Tuning a nanobody against an Oxymonadida SUI1 domain-containing protein

The target is a SUI1 domain-containing protein from Oxymonadida: MSTNIPGITQVDPFKSEIEETAAGADGLIHLRVQNRVGKKKVTTITGFNDMVNFDAVLKRLQKDFNCGGSIVDDKEFGRVLRVNGDFRDQLKKFLVDNGMVHENQIKIHVG

The starting nanobody, numbered sequentially along its chain, is: QVQLQESGGGLVQPGGSLRLSCAASGTTDSLIYMGWYRQAPGKERELVASIHIFAGASYAESVEGRFTISRDNVKNTLYLQMNSLKPEDTAMYYCRDILSGSWGQGTQVTVSS

Modelled complex:
């Protein structure tokens, strides 16, 4: 279905760029840190769309960050990527550097 | 440094098919985000299709359903299968490594009857 509004002057929205982002319908990727047993920390990524290859991303993150991780299903957030450790800043850089999302689509939660 | 070499262009009648190839050299790593662009005379270069190892493929509306982008990660080769070609598909087609901004030299596709 066309999302264009009739009668309004429009620029061709995809003439020069059809780059796909990895963000879902809300347009944002959320990075959070949670404390675990024994002062261990886990960083979670939420907000990916269903087209993202979660297993490939996790494998690459584990290699690049030299960390463990997992993919879990959450009732509220859907499929969640987790990496062991506090990697919020590194994850932001990874997502932007690999062209998965734009920087303004990432929210780092502090708390 | 990544070098890109396109091939497979040519002259074809409307309704015909072509398969473009783009060989990447100068790196042993798989390229993450690759695309095919085209530029018709007097027009701006435009993205036709892209493929991202983590986020899949995307297509311009004008070619969706007719063109298929794919890649061979072992050979570091990008492909564009072009079916049901139309005169408006006539253009120079370029391969691009989107993250580095590197371009190939282009291969001409001409669709005429």
């Amino acid at each position: 279905m066309s999302t264009n509004i009739p009668g309004i002057t429009q620029v061709d929205p995809f003439k020069s760029e059809i780059e796909e982002t990895a963000a879902g319908a809300d347009g944002l990727i959320h990075l959070r840190v949670q404390n675990r047993v024994g002062k261990k920390k886990v960083t979670t990524i939420t907000g990916f769309n269903d087209m993202v290859n979660f297993d490939a991303v996790l494998k690459r993150l584990q290699k690049d960050f030299n960390c463990g991780g997992s993919i879990v299903d959450d009732k509220e957030f859907g499929r969640v990527l987790r990496v062991n450790g506090d990697f919020r800043d590194q994850l932001k850089k990874f997502l932007v550097d690999n062209g998965m999302v734009h920087e303004n689509q990432i929210k780092i939660h502090v708390g | 440094q990544v070098q890109l070499q396109e091939s497979g262009g040519g002259l074809v009648q409307p309704g015909g098919s072509l398969r473009l190839s783009c060989a990447a050299s100068g790196t042993t790593d798989s390229l993450i985000y690759m695309g095919w662009y085209r530029q018709a005379p007097g027009k701006e270069r435009e993205l036709v299709a892209s493929i991202h190892i983590f986020a899949g493929a995307s297509y311009a509306e004008s070619v969706e359903g007719r063109f298929t982008i794919s890649r061979d990660n072992v050979k570091n080769t990008l492909y564009l299968q072009m079916n049901s070609l139309k005169p408006e598909d006539t253009a120079m087609y370029y391969c691009r490594d989107i993250l580095s901004g590197s371009w190939g030299q282009g291969t001409q596709v001409t669709v005429s009857s």

All the structures and effects on binding described here are computed predictions, with no laboratory measurement behind them.

What does L99I do to the binder? L99, in the CDR3 loop, packs against target N98. Predicted affinity is lower than for the starting design, which remains the running best. Isoleucine still meets target N98, but the pose shifts, bringing binder Y33 against target I18 and binder R96 into a salt bridge with target D12. These added contacts do not account for the decline.

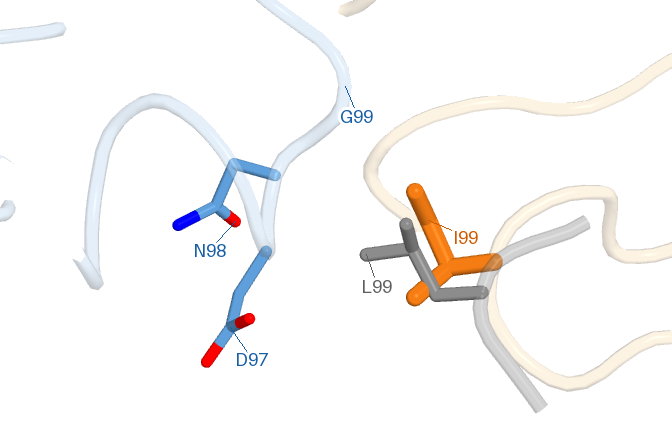
L99I near target D97, N98 and G99, with the old side chain gray, the new one orange and the target's residues blue. Only one of the repeated predictions is pictured each time, with dashes for its possible hydrogen bonds; the text follows the consensus of the predictions, so the two can differ.

How does H52N fare in CDR2? The binder's histidine makes a hydrogen bond to the backbone of target N98. The calculation strongly disfavors the change and finds no reliable pose. Asparagine can form hydrogen bonds too, but it is shorter and has no ring, so it may be unable to present a donor in the same place.

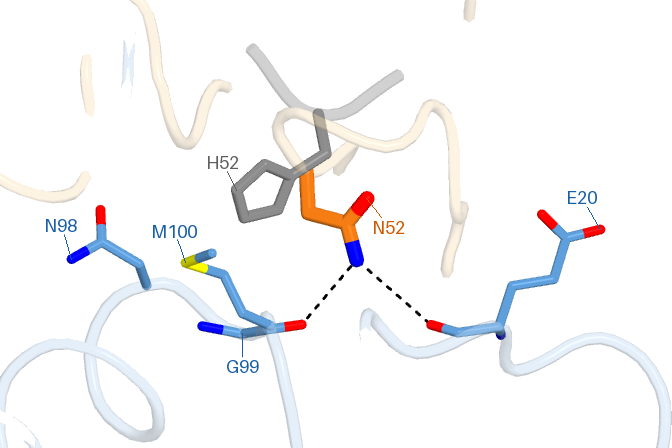
H52N beside target E20, N98, G99 and M100.

What happens with F54W? Binder F54, also in CDR2, nestles among target A56, V57, R60, F94 and M100, while its backbone forms a hydrogen bond with the backbone of target N53. Predicted affinity is much lower, and the complex cannot be modelled with confidence. This largely hydrophobic pocket probably has too little room for tryptophan's double ring.

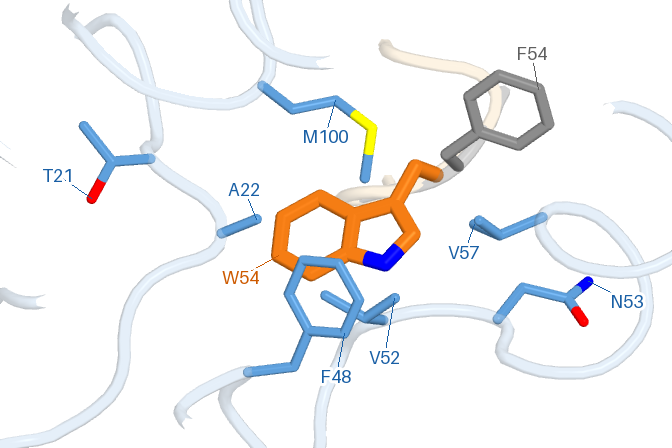
F54W overlaid on the earlier design's pose, near target V52, N53, V57 and M100.

Where does A57T lead? Binder A57 lies in CDR2 and has no consistent contact with the target. The calculation favors this design, and it becomes the running best. Threonine makes no lasting contact either, though the pose moves and framework residue L47 loses its packing against target E17. The contacts offer no explanation, but a β-branched residue might influence how the loop sits.

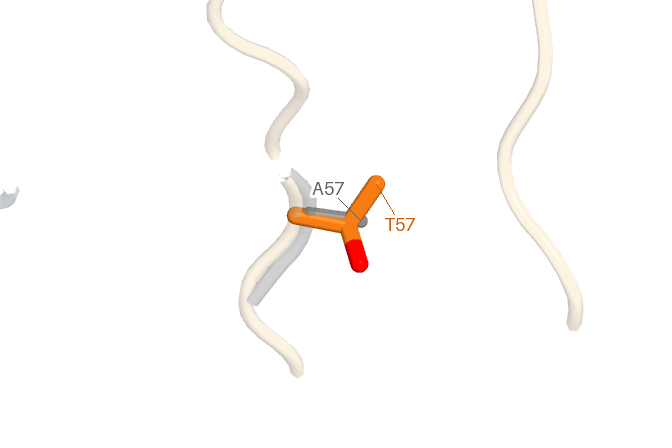
A57T, with the old binder placed on the new pose and no target residue near enough to draw.

What comes of Y33E + F54W + G56V + R96E? In the binder, F54 fills its pocket, Y33 in CDR1 brushes target I18, E19 and G99, G56 grazes target M51, and R96 in CDR3 lightly touches target F14. The set is heavily disfavored by the calculation, with no dependable pose. F54W had that effect alone and could be enough here. Adding glutamates near an acidic target loop may also hurt, but that cannot be separated out.

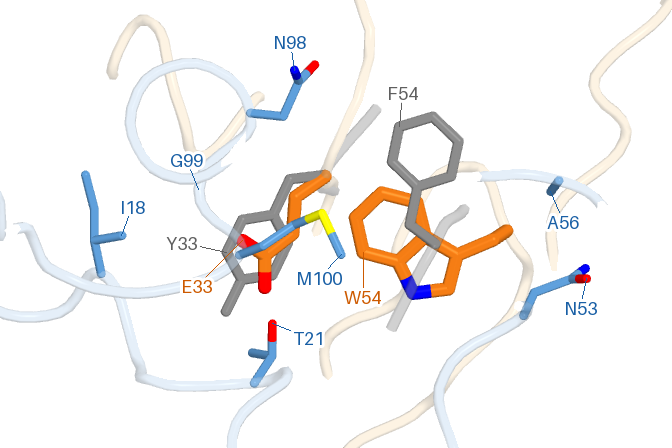
F54W and Y33E overlaid on the earlier pose, with target I18, T21, N53, A56 and M100.

How does the pocket respond to F54M? The binder's phenyl ring lies against target V57, F94, M100 and their neighbors. Predicted affinity drops far below that of the running best, and no trustworthy complex emerges. Methionine is hydrophobic, but its thin, flexible chain presumably cannot replace a broad, rigid ring.

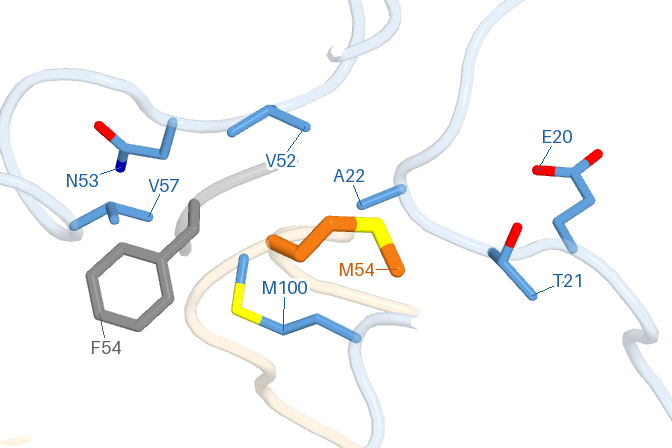
F54M among target V52, N53, V57 and M100.

What about Y33Q + F54S + G56Y + G101E? Binder Y33 skims target I18, E19 and G99, F54 occupies the pocket, G56 just reaches target M51, and G101 in CDR3 has no regular partner. The calculation disfavors the combination by a wide margin and cannot settle on a pose. A small, polar serine in the hydrophobic pocket is a plausible cause, although any of the other changes could contribute.

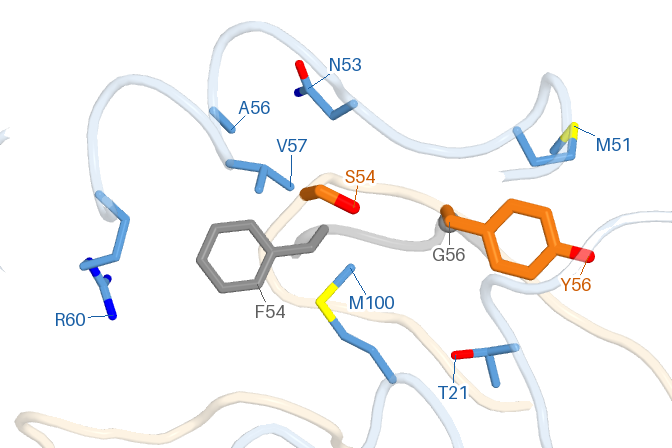
F54S and G56Y superimposed on the earlier pose, near target M51, N53, A56, V57 and R60.

What is the effect of F54I? The starting point is again the binder's ring, packed against target A56, V57, R60, F94 and M100. Predicted affinity falls sharply, and the binder's placement becomes uncertain. Isoleucine is short and branches close to the backbone, so this result, like that for methionine, suggests that shape matters here as well as hydrophobicity.

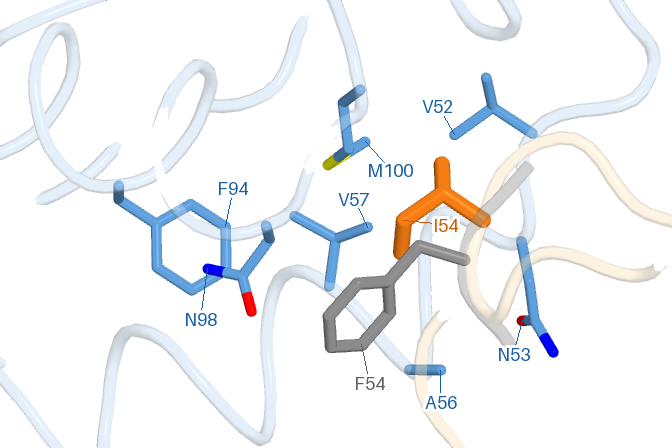
F54I laid over the earlier pose, with target N53, A56, V57, F94 and M100.

Does I98T matter? Binder I98, in CDR3, makes only glancing contact with target I18. Predicted affinity is essentially unchanged, so the running best keeps its isoleucine. Threonine brushes target E19 instead. Neither side chain engages the target much, which probably explains why the swap from nonpolar to polar makes so little difference.

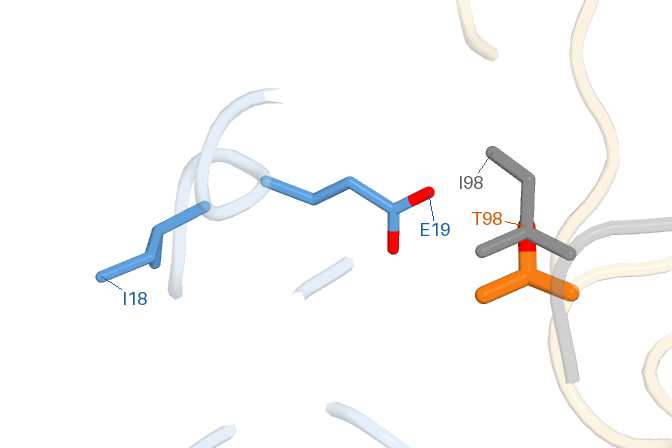
I98T next to target I18 and E19.

How does I53R + A55V + I98V + L99I turn out? In the binder's CDR2, I53 grazes target N53 and A56, and A55 grazes target A22, M51 and V52. In CDR3, I98 brushes target I18 and L99 rests on target N98. The design is strongly disfavored by the calculation and has no convincing pose. L99I alone was a milder setback, so the other changes likely play a part. Arginine could be awkward near target R60, but nothing isolates it.

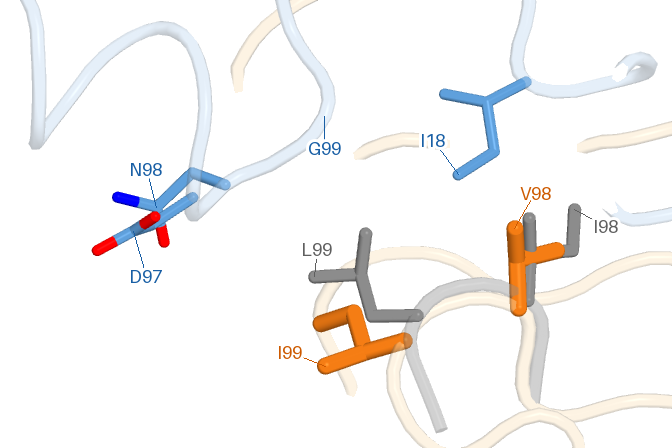
L99I and I98V overlaid on the earlier pose, near target I18, D97, N98 and G99.

What does Y33I bring? The binder's CDR1 tyrosine touches target I18, E19 and G99 only lightly. Predicted affinity is lower. Isoleucine packs against target I18, so a firmer hydrophobic contact does not ensure a better design. The contacts leave the loss unexplained, though tyrosine's reach and hydroxyl may suit this acidic stretch of the target better.

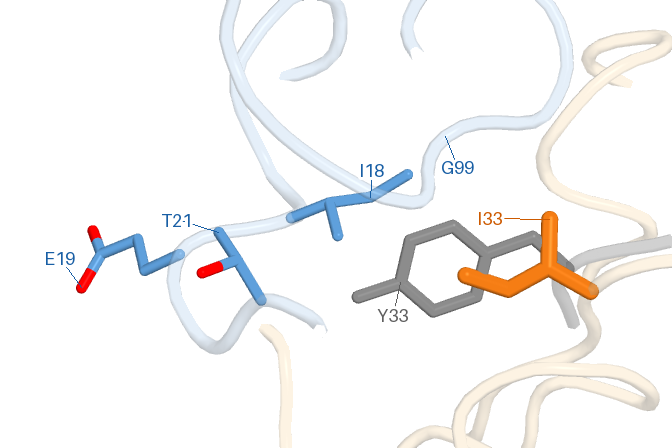
Y33I beside target I18, E19, T21 and G99.

What follows from F54R? Binder F54 sits between the nonpolar side chains of target V57, F94 and M100, with target A56 and R60 alongside. The calculation strongly disfavors arginine and yields no credible pose. Burying a positive charge in hydrophobic surroundings, close to the target's own arginine, is likely to be costly.

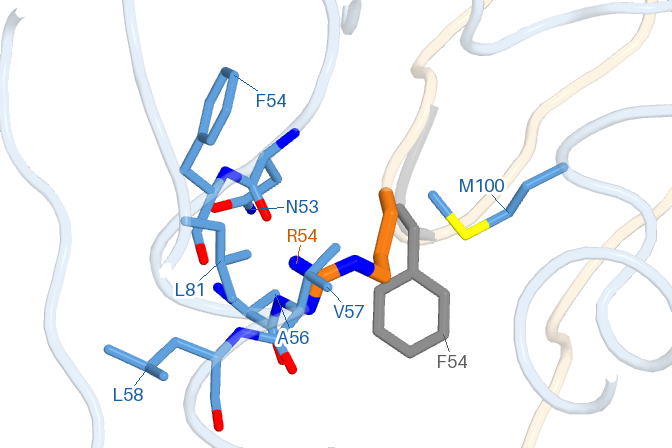
F54R placed on the earlier pose, near target N53, A56, V57, L58 and M100.

And F54A? The binder's phenylalanine contributes both side-chain packing in the pocket and a backbone hydrogen bond to target N53. With alanine, predicted affinity is far lower and the pose is unresolved. Alanine has the backbone atoms for the same bond, which suggests that the ring is what holds this part of the loop against the target.

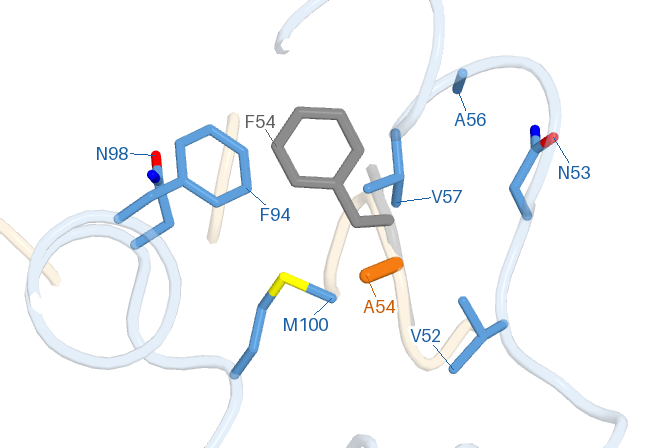
F54A overlaid on the earlier pose, with target N53, A56, V57, F94 and M100.

What does A55I do, one position along? Binder A55 only just reaches target A22, M51 and V52. Predicted affinity is higher, and the change joins A57T in the running best. Isoleucine packs against target T21, A22 and M100. The larger side chain appears to fill space that alanine left open, extending the hydrophobic patch around binder F54.

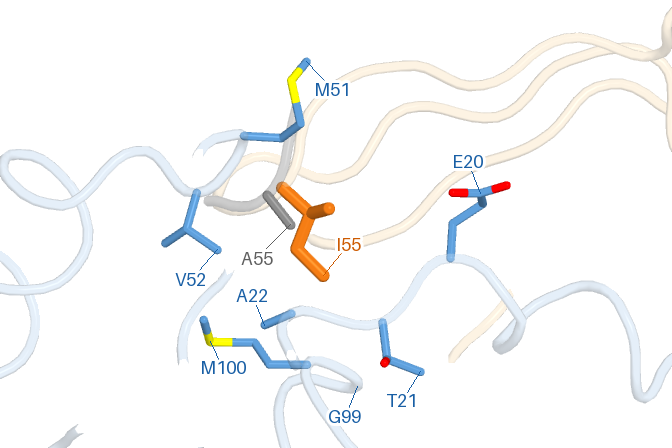
A55I among target T21, A22, M51, V52 and M100.

How does I53N play out on the other side of binder F54? In the running best, I53 makes slight contact with target N53 and R60. The calculation disfavors the change. The new asparagine brushes target N53 and A56 without gaining a hydrogen bond to the target. Such faint contacts explain little, but isoleucine may help shape the loop or shelter the pocket's edge.

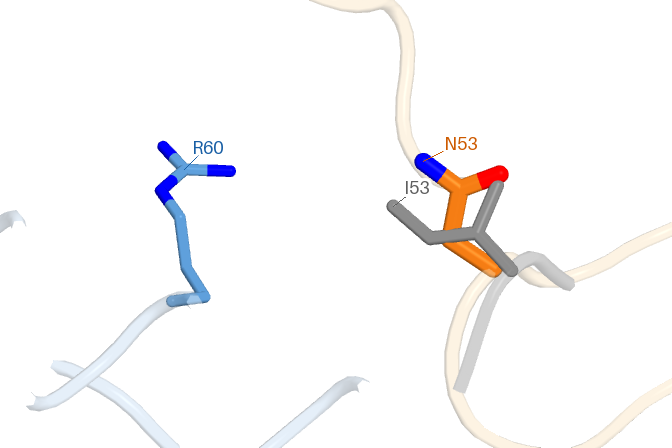
I53N near target R60.

Does I98Y make a difference? Binder I98 now has no persistent contact with the target. Predicted affinity comes out lower, and the running best stands. Tyrosine finds no steady partner either, so its extra bulk adds nothing visible to the interface, and the reason for the decline is unclear.

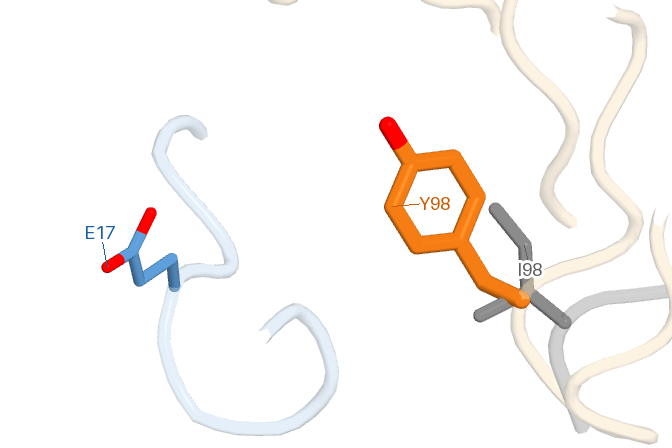
I98Y near target E17.

What is the result of H52V? Binder H52 still forms its hydrogen bond to the backbone of target N98. Valine is heavily disfavored by the calculation, which cannot place the binder confidently. Its side chain cannot form hydrogen bonds at all. Together with the asparagine result, this suggests that the site depends on histidine's particular combination of reach, shape and polarity.

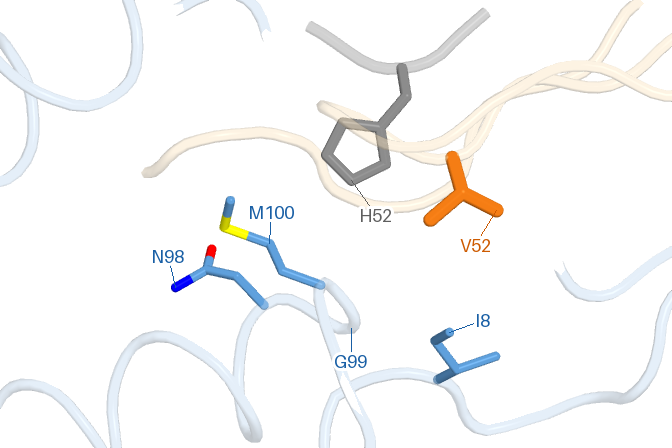
H52V with target I8, N98, G99 and M100.

How does I32L + F54Y + I98V + L99M compare? Binder I32, in CDR1, and L99 both pack against target N98, while F54 holds the pocket and I98 has no stable contact. Predicted affinity is much lower, although a pose is retained. Binder L32 and M99 still meet target N98, with M99 also reaching G99, and V98 stays unengaged. Tyrosine keeps the backbone bond and pocket contacts, adding packing on target N98 and a hydrogen bond to target R60. The contacts do not explain the loss. A partly buried hydroxyl could be costly, but no single change can be blamed.

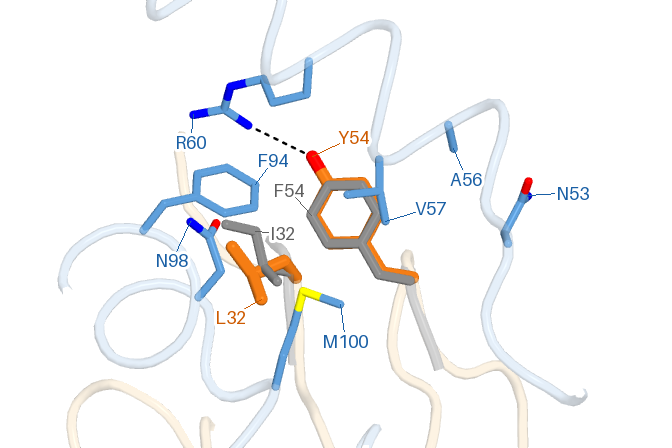
F54Y and I32L with target N53, V57, R60, F94, N98 and M100.

What happens with I51T + I98R + L99I + S100T? Binder I51 in CDR2, and I98 and S100 in CDR3, have no sustained target contacts, while L99 packs against target N98. The calculation favors this design, and all four changes enter the running best. Binder R98 forms salt bridges with target E17 and E20 and a hydrogen bond to the backbone of target I18. Binder Y33 now packs against target E20 and forms hydrogen bonds to its side chain and backbone. Among the other new residues, T51 grazes target E20, I99 stays on target N98, and T100 has no steady partner. A long, positive side chain reaching the acidic loop is an appealing explanation, and would fit the lack of benefit from threonine or tyrosine at binder position 98. Still, I98R was never tried alone, and the set includes L99I, which was disfavored by itself in the starting design.

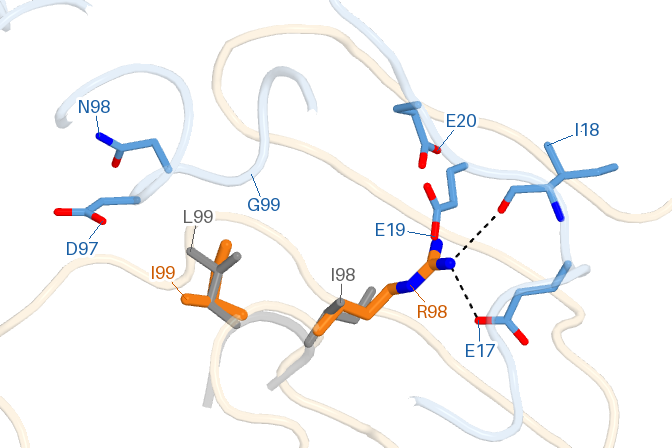
I98R and L99I with target E17, I18, E19, E20 and N98.

That design is the best overall. It carries I51T + A55I + A57T + I98R + L99I + S100T, and its predicted affinity is far higher than the starting nanobody's, with a confidently modelled interface.

Its sequence is: QVQLQESGGGLVQPGGSLRLSCAASGTTDSLIYMGWYRQAPGKERELVASTHIFIGTSYAESVEGRFTISRDNVKNTLYLQMNSLKPEDTAMYYCRDRITGSWGQGTQVTVSS

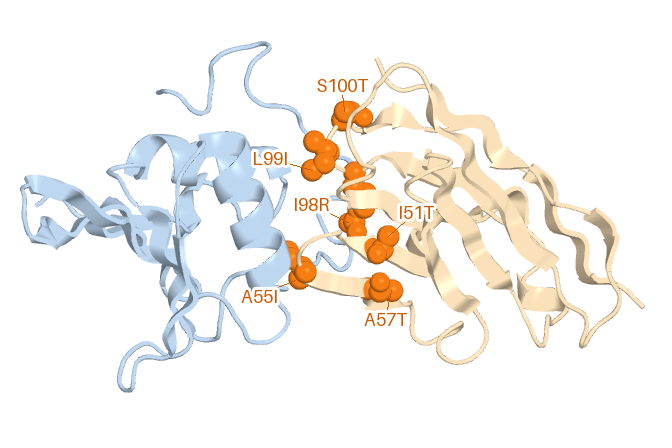
The whole final complex, with the target pale blue, the binder pale orange and the side chains that differ from the start as orange spheres.

What the predictions favor against this target is, first, phenylalanine at binder position 54, seated among target A56, V57, R60, F94, N98 and M100, with its backbone bonded to target N53. Next to it, they favor isoleucine at 55 to cover target T21, A22 and M100, and histidine at 52 to bond with the backbone of target N98. Binder I32 and I99 add aliphatic packing on that same asparagine. Isoleucine is preferred to asparagine at binder position 53, and threonine to alanine at 57, for reasons the contacts do not reveal.

Along the target's acidic loop, the favored design offers positive charges and hydrogen bond donors. Binder R96 and R98 pair with target E17, while R98, Y33, S50 and S58 converge on target E20. The framework helps too, with Y37, R45 and W103 packing against target F14, and Y37 and L47 against E17, though these residues were never varied.

The predictions argue most strongly against replacing binder F54 or H52, since every design that did so was heavily disfavored. They also discourage isoleucine at binder position 33 and tyrosine at 98. The more promising approach in these models is to preserve the CDR2 anchor, fill the nonpolar space beside it and complement the target's nearby glutamates.